The binder covers a largely nonpolar surface of the FtsK domain of Helicobacter pylori DNA translocase FtsK. A helix runs through the middle of this surface, with a glycine-rich loop at one end and a proline-rich loop at the other. Strand residues and the start of the domain lie to one side, and a loop carrying both hydrophobic and acidic residues lies to the other. The binder is a 63-residue minibinder with three helices.

Target sequence: GNPFITDLKKLPHLLIAGTTGSGKSVGVNAMILSLLYKNPPDQLKLVMIDPKMVEFSIYADIPHLLTPIITDPKKAIGALQSVAKEMERRYSLMSEYKVKTIDSYNEQAPSNGVEAFPYLIVVIDELADLMMTGGKEAEFPIARIAQMGRASGLHLIVATQRPSVDVVTGLIKTNLPSRVSFRVGTKIDSK

Starting binder sequence: DLEKEIREYAERAKRFLLENGAPEEIVEMWVRALNQEEHTFSEEISRRLLKPLKEEMERAERR

A model of the two together, with the target as the first chain:
């Protein structure tokens, strides 16, 4: 199988915190390249949220994007809500065909006469912009996807330069336990 | 040779991330696919992205 997809089953969602001069950008971009290197666009779709358009612009024309890179925080919150609804749609179909995972669904898709689901990864460059704009409207869909998305092939890569409690809330931490912190001349805060 | 360049990028990224304190298990997850010898898809896309990503790495290393 695809090694990165196997690792997503173990660590389905990542929270990456970093300050100026940190490894945050290197880590996020290494993950994106790993996804793109092994996965054709019919098997992998990305939703990228980059409010300042400084991190993800190099990806602007890749065929894996479901929508142009999202820069408006309100549109980003709407996209997260739509991804959570796609999650629910996938679980409804998986229940109909009596399968428990996206892999089982896709394996049986030709026999059942249905379209396979691509893995769907939401990549957020700066969580703070969403949380400051939308509060609970941003927090809730992120938490729901983090809590429930793995089996249906929905995953989060969430980054922030502002890992304060009003951005990385208890609900976010509870639902994204795989956390990495990068800081120039600072210690790791990956727990 | 794209595969060689990808593996070189992966090792550079791994070293940088570990030196900046990322847990080894997570770093391996981030770069494991890049170390595979067989291409599957997106070779053209990977070639186009590799140069700006190497430039980003160089900037990060100088900080």
């Amino acid at each position: 199988g695809n090694p990165f997809i196997t690792d997503l089953k173990k660590l389905p969602h990542l929270l990456i915190a970093g300050t100026t001069g940190s490894g945050k950008s290197v880590g996020v971009n290494a993950m994106i390249l790993s996804l793109l290197y092994k996965n054709p666009p019919d098997q992998l779709k990305l939703v990228m949220i980059d409010p300042k358009m400084v991190e993800f612009s190099i990806y602007a024309d890749i065929p894996h994007l479901l929508t142009p890179i999202i820069t408006d925080p309100k549109k980003a919150i709407g996209a997260l809500q739509s991804v959570a609804k796609e999650m629910e749609r996938r679980y409804s179909l998986m229940s109909e065909y009596k399968v428990k995972t996206i892999d089982s669904y896709n394996e049986q898709a030709p026999s059942n006469g249905v379209e396979a689901f691509p893995y769907l990864i939401v990549v957020i460059d700066e969580l703070a912009d969403l949380m400051m704009t939308g509060g609970k409207e941003a927090e809730f869909p992120i938490a729901r996807i983090a809590q429930m998305g793995r089996a249906s092939g929905l995953h989060l890569i969430v980054a922030t330069q502002r890992p304060s409690v009003d951005v990385v809330t208890g609900l976010i931490k509870t639902n994204l336990p795989s956390r990495v912190s990068f800081r120039v001349g600072t210690k790791i805060d990956s727990k | 040779d794209l595969e060689k360049e990808i593996r070189e990028y992966a090792e550079r990224a791994k070293r940088f991330l570990l030196e900046n304190g990322a847990p080894e298990e997570i770093v391996e997850m981030w770069v494991r696919a890049l170390n595979q010898e067989e291409h599957t898809f997106s070779e053209e896309i990977s070639r186009r992205l590799l140069k700006p990503l190497k430039e980003e790495m160089e900037r990060a290393e100088r900080r």

Every structure here is a prediction, and every statement about binding is inferred from those models with no measurement behind it. Each variant is compared with the parent sequence, meaning the best design up to that point, and all mutations are in the binder.

The first variant is G21W, in the loop after binder helix 1, where the glycine only grazes target I188. It is predicted to bind worse, and the parent sequence stays. The variant has no reliable modelled position on the target, so its contacts cannot be read. The turn may need the backbone freedom of glycine, or may lack room for an indole ring.

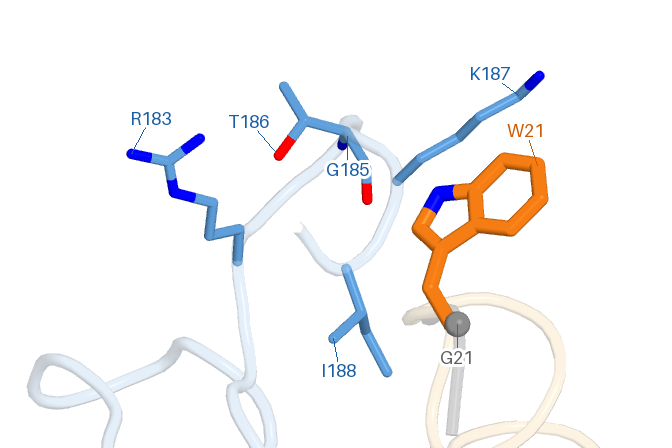
G21W beside target R183, G185, T186, K187 and I188, with the old side chain in gray, the new one in orange and target residues in blue. Here and below, any dashes link polar atoms that lie close in one sampled model; the discussion ignores those that don't recur across predictions.

S42N and S46I are made together. Binder S42, in the loop before helix 3, hydrogen bonds to the backbone of target L36, while S46 in helix 3 hardly reaches target L33 and Y37. The pair comes out far ahead in the prediction, and both mutations are carried forward. N42 bonds to the backbone of target L36 and N39, and I46 rests against target L33, L36 and Y37. Covering a hydrophobic patch with isoleucine and reaching more backbone with an amide could both help, but their shares cannot be separated.

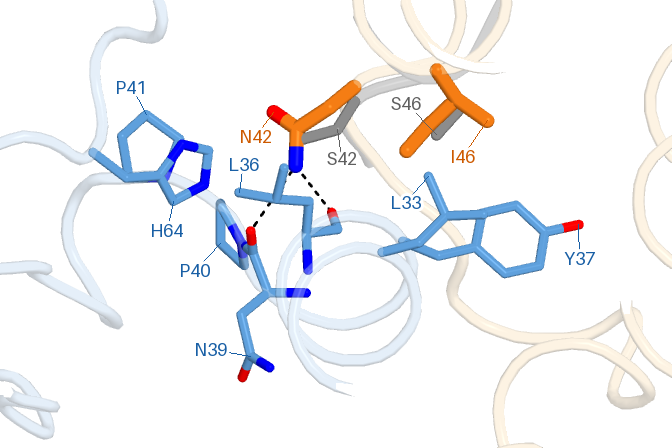
S42N and S46I with target L33, L36, Y37, N39 and H64.

W30I changes a helix 2 tryptophan that lies against target L14, I16, G27, M31, V180 and F182 and makes a backbone hydrogen bond to target S34. The variant ranks higher and becomes the parent sequence. I30 touches only target A30 and M31, and binder Y9 now also reaches target A30, although binder N42 loses its bond to target L36. The smaller side chain may let the binder settle more comfortably around the target's central helix. A residue with many neighbors is not necessarily the best fit.

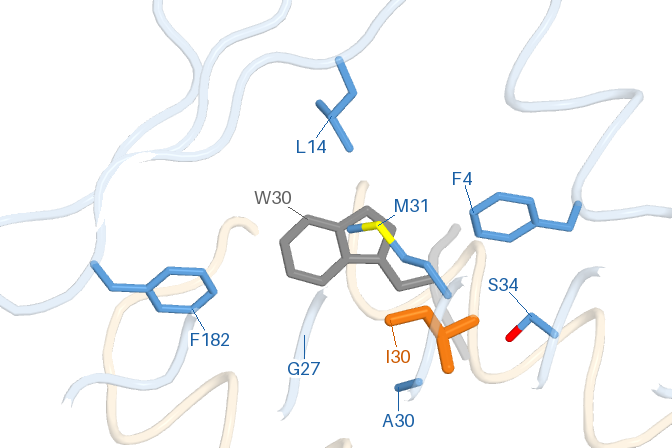
W30I among target L14, G27, A30, M31, S34 and F182.

Y9L is paired with E38Y. Y9, in binder helix 1, covers target A30 and L33, and the loop residue E38 lies against target K38 and bonds to it through its own backbone. Predicted binding is far worse, and neither mutation is kept. The binder shifts, L9 has no consistent partner, and Y38 lies against target Y37 instead. Losing the ring over the central helix is a plausible cause, though the altered loop may contribute.

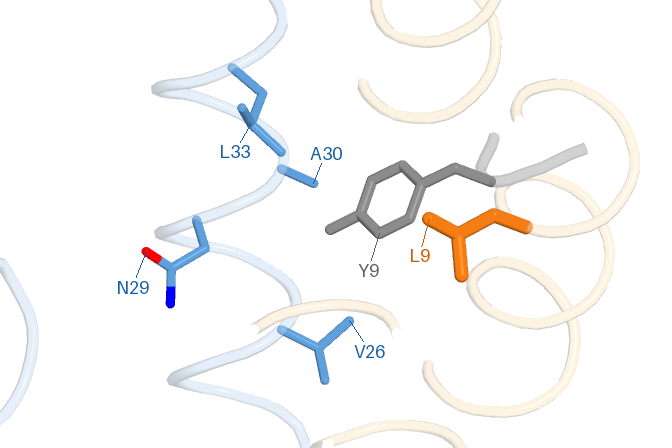
Y9L with target V26, N29, A30 and L33.

Another variant combines Y9F with N20Q, both in helix 1. The tyrosine sits on target A30 and L33, and the asparagine makes only glancing contact with target F182 and R183. This pair ranks far lower than the parent sequence. F9 retains target L33 but not A30, and Q20 reaches target G23 and F182. The tyrosine hydroxyl may matter, or the longer amide may crowd its site, but the contacts do not settle which.

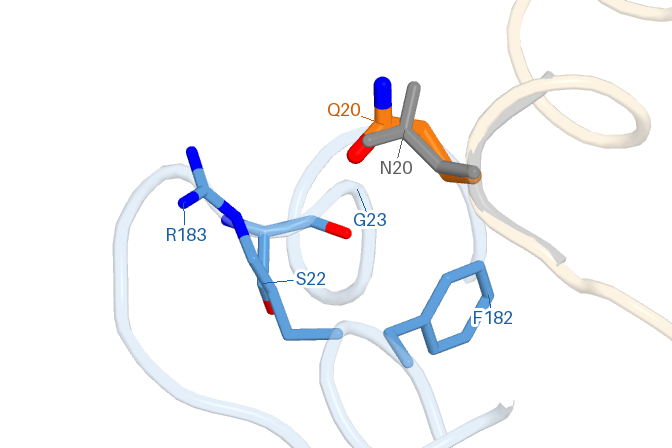
N20Q with target S22, G23, F182 and R183.

F16I and I26Y alter helices 1 and 2, where F16 contacts target G23 and V26, and I26 contacts target L11 and V180. The prediction is essentially unchanged, so the parent sequence stays. Binder I16 keeps only target V26, while Y26 lies against target G27, M31 and V180 and hydrogen bonds to the backbone of that glycine. A loss at one site may offset a gain at the other, or both changes may be neutral.

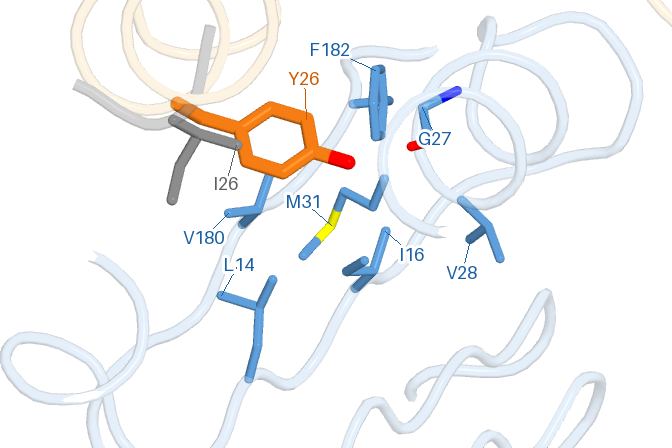
I26Y among target L14, I16, G27, M31, V180 and F182.

Y9L is next combined with L53V. Binder Y9 covers target A30 and L33, and L53, in helix 3, fits against target N29, L33 and I58. The variant comes out far behind in the prediction. L9 touches only target L33, and V53 scarcely reaches target N29, I58 and Y59. Shortening both side chains probably loosens the packing around target L33. All three variants that replace Y9 rank far lower, which points to the tyrosine, although none changes it alone.

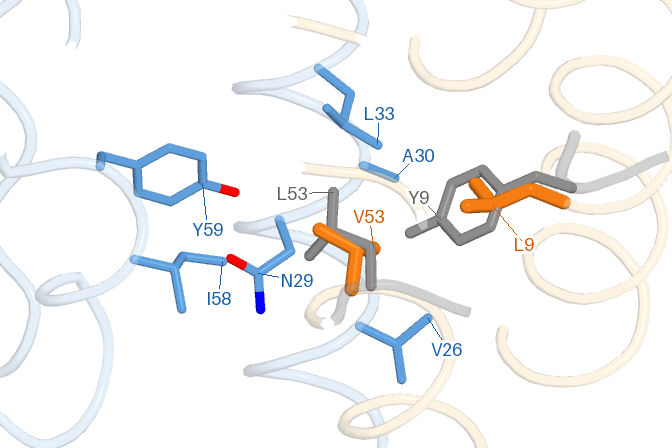
L53V and Y9L with target V26, N29, A30, L33, I58 and Y59.

A22M lengthens a residue in the binder's first loop that touches target F182. It ranks level with the parent sequence and is not retained. M22 reaches target V180 as well as F182, but binder I26 loses its contact with V180, so the methionine may simply take over surface that was already covered.

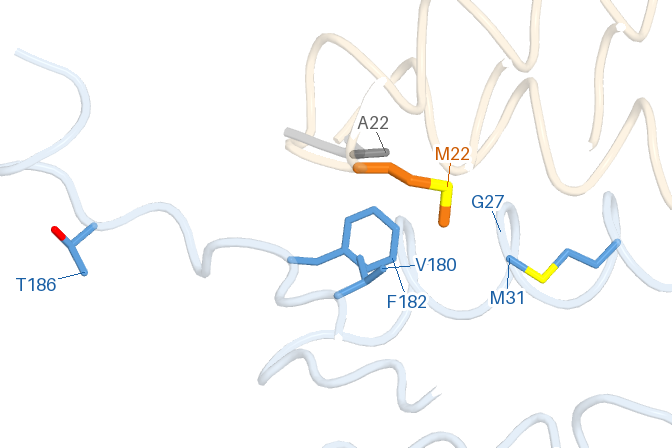
A22M with target G27, M31, V180, F182 and T186.

A22F replaces the same alanine beside target F182, and the accompanying I46V trims the residue lying on target L33, L36 and Y37. Predicted binding is about the same, and the parent sequence stands. F22 contacts target I16, G27 and V180, while binder L17 loses target F182 and binder I26 loses target V180. V46 keeps the partners that isoleucine had. Extra bulk at position 22 again seems to redistribute contacts with little net effect.

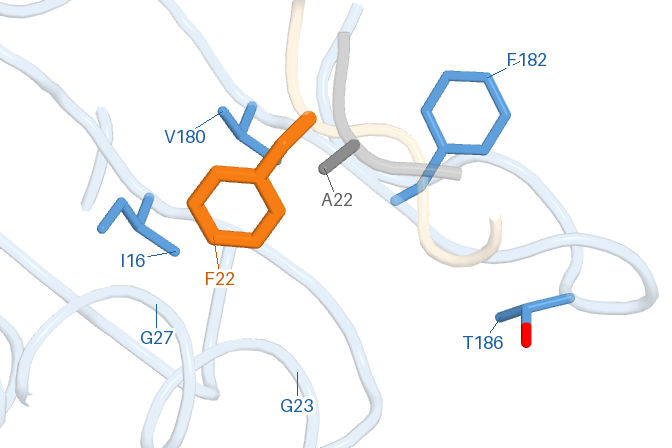
A22F with target I16, G23, G27, V180 and F182.

L34F comes with E56R. L34, in binder helix 2, sits against target L33, S34 and Y37. E56, in helix 3, touches target S25 and V26 and hydrogen bonds to target S25 and N29, close to the like charge of target E55. The variant is predicted to bind far worse, and it finds no dependable placement on the target. Phenylalanine may be too large for the space against the central helix, or arginine may disrupt the hydrogen bonds. Offering target E55 an opposite charge does not rescue this pair.

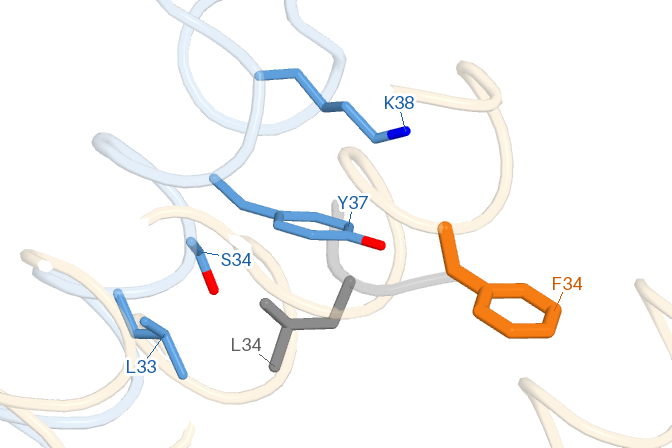
L34F, with the variant laid onto the pose of the parent sequence, beside target L33, S34, Y37 and K38.

E37D shortens a binder loop residue that only brushes target K38. The ranking hardly moves, and the mutation is not kept. D37 has no persistent contact with the target, consistent with a side chain that contributes little to the interface.

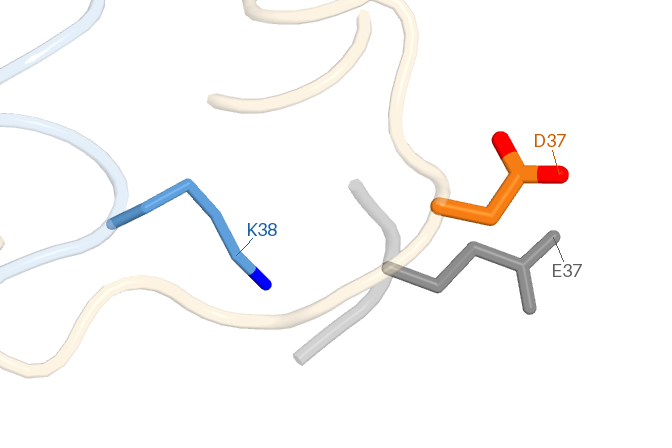
E37D near target K38.

I26M replaces the branched helix 2 residue that contacts target L11 and V180. It comes out even with the parent sequence, which remains in place. M26 extends to target G27, M31, V180 and F182. Together with the I26Y variant, this suggests that the pocket accepts several large, mostly hydrophobic side chains without rewarding the added reach.

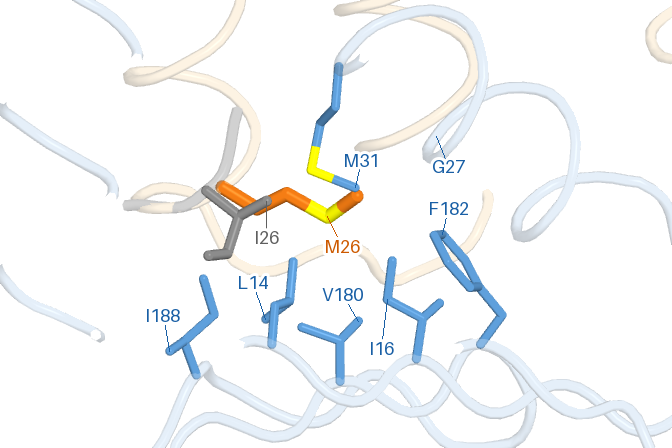
I26M among target L14, I16, G27, M31, V180 and F182.

Q36S sits in the loop after binder helix 2, where the glutamine touches target P3 and K38 and makes a backbone hydrogen bond to that lysine. The variant is predicted to bind better, and Q36S joins the parent sequence. Serine keeps the same contacts, so they do not explain the gain directly. Elsewhere, binder A33 meets target P3, binder E38 bonds to the backbone of target G1, and binder L2 reaches target Y37 as binder L34 loses it. A smaller residue may let the loop sit more favorably against the start of the target chain.

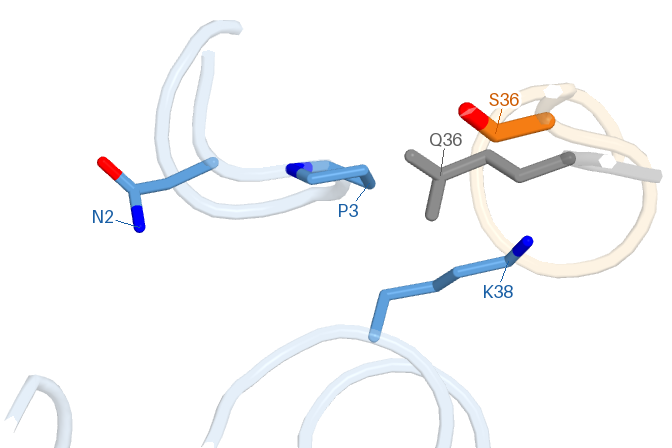
Q36S with target N2, P3 and K38.

R63K changes the binder's C-terminal residue, which touches target G21 and hydrogen bonds to its backbone. There is no appreciable change in predicted binding, and arginine stays. K63 makes no lasting target contact, which suggests that this bond at the chain end is worth little.

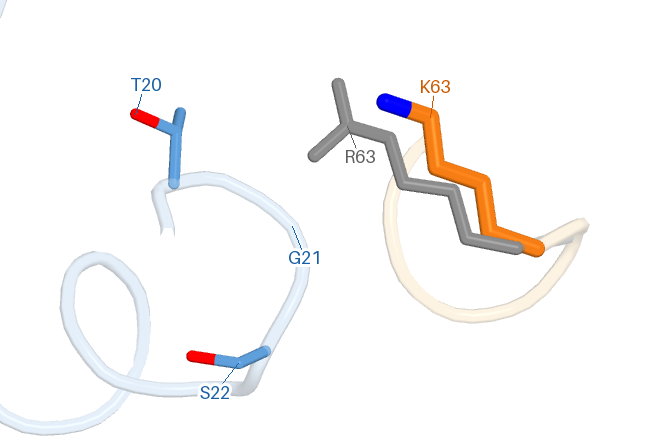
R63K beside target T20, G21 and S22.

E37R reverses the charge of the binder loop residue that skims target K38. It ranks about the same and is not carried forward. R37 is just as marginal a neighbor of the lysine, and the other contacts are unchanged, so charge at this position appears unimportant.

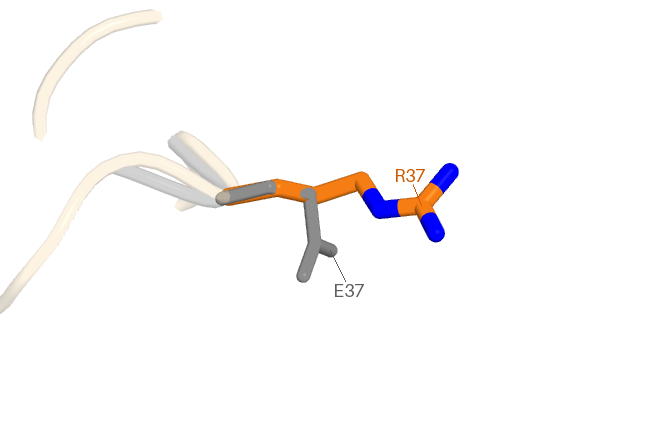
E37R, with no target residue near enough to be drawn.

E37Y and E56L remove two binder acids, the first at the fringe of target K38 and the second lying on target S25 and V26 with a hydrogen bond to target N29. The pair comes out behind in the prediction and is dropped. Binder Y37 finds no stable partner, and L56 keeps the packing but cannot make the hydrogen bond. Since position 37 tolerates aspartate and arginine, the lost bond to target N29 is the likelier cause, though E56L is not tested alone.

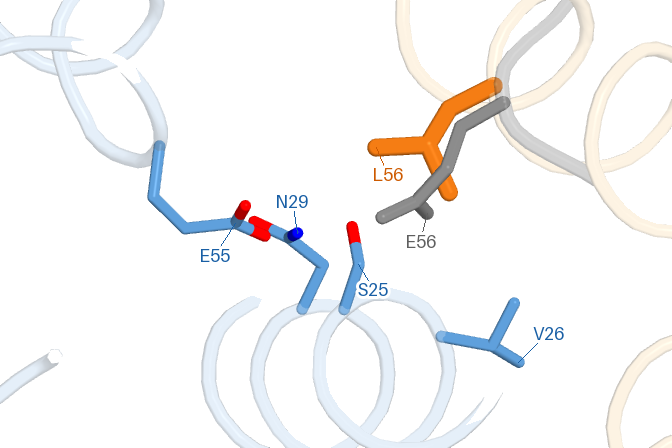
E56L with target S25, V26, N29 and E55.

P52L replaces a proline within binder helix 3 that rests on target I58. The variant ranks far lower, and the proline stays. L52 still touches target I58, so the local contact does not account for the drop. Farther away, binder L2, F16 and P23 lose contact with target Y37, S22 and K187, respectively. Proline often bends a helix, and here it may set a shape that the rest of the interface depends on.

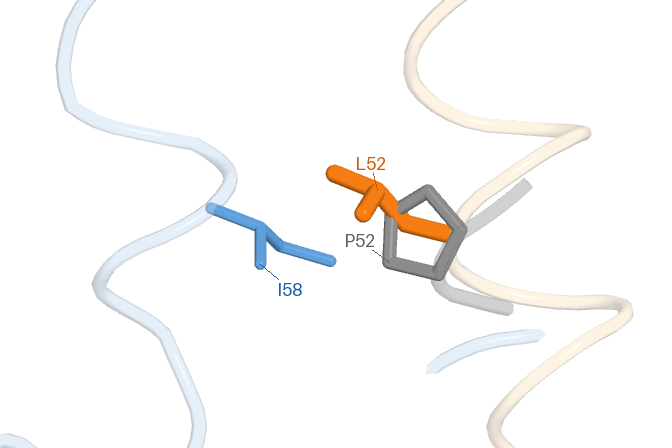
P52L beside target I58.

T40K is combined with E56Q. The binder loop residue T40 contacts target Y37 and K38, and E56 lies on target S25 and V26 while bonding to target N29. The prediction puts this variant level with the parent sequence, and it is not adopted. K40 keeps only target Y37. Q56 touches target S25 and hydrogen bonds to target N29 and E55, which fits the idea that a suitable hydrogen-bonding group matters more at this position than a negative charge.

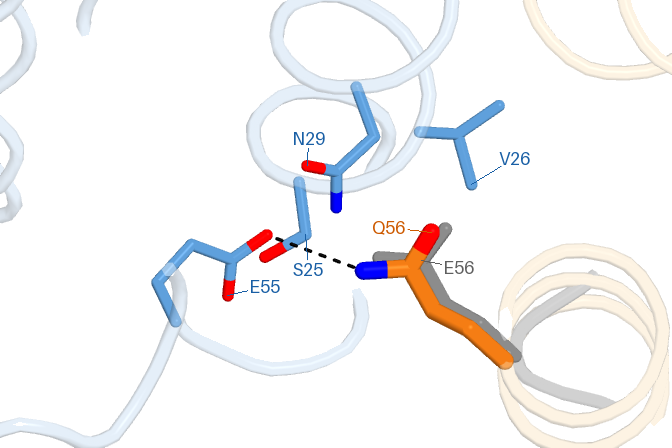
E56Q with target S25, V26, N29 and E55.

The best design overall carries W30I, Q36S, S42N and S46I, and is predicted to bind far better than the starting sequence.

Final binder sequence: DLEKEIREYAERAKRFLLENGAPEEIVEMIVRALNSEEHTFNEEIIRRLLKPLKEEMERAERR

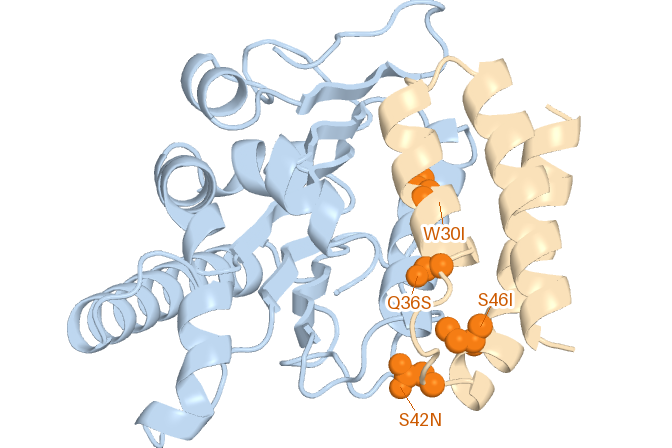
The whole final complex, with the target in pale blue, the binder in pale orange and the side chains that differ from the start as orange spheres.

The predictions favor a binder that encloses the target's central helix in closely fitted hydrophobic side chains. Binder Y9, I30, L34, I46 and L53 form this core around target A30, M31, L33, L36 and Y37. Isoleucine is preferred to tryptophan at position 30, and a branched aliphatic residue suits position 46. The case for positions 9, 34, 46 and 53 rests on paired mutations.

Around that core, the predictions favor serine at binder position 36, an asparagine at 42 that can reach the target backbone, and glutamate or glutamine at 56 to hydrogen bond with target N29. Larger residues at 22 and 26 bring no evident gain, and the single mutations at 37 and 63 make little difference. The clearest changes to avoid are tryptophan in place of binder G21 and leucine in place of binder P52. The paired variants also argue against replacing Y9, shortening L53, enlarging L34, or putting leucine or arginine at position 56.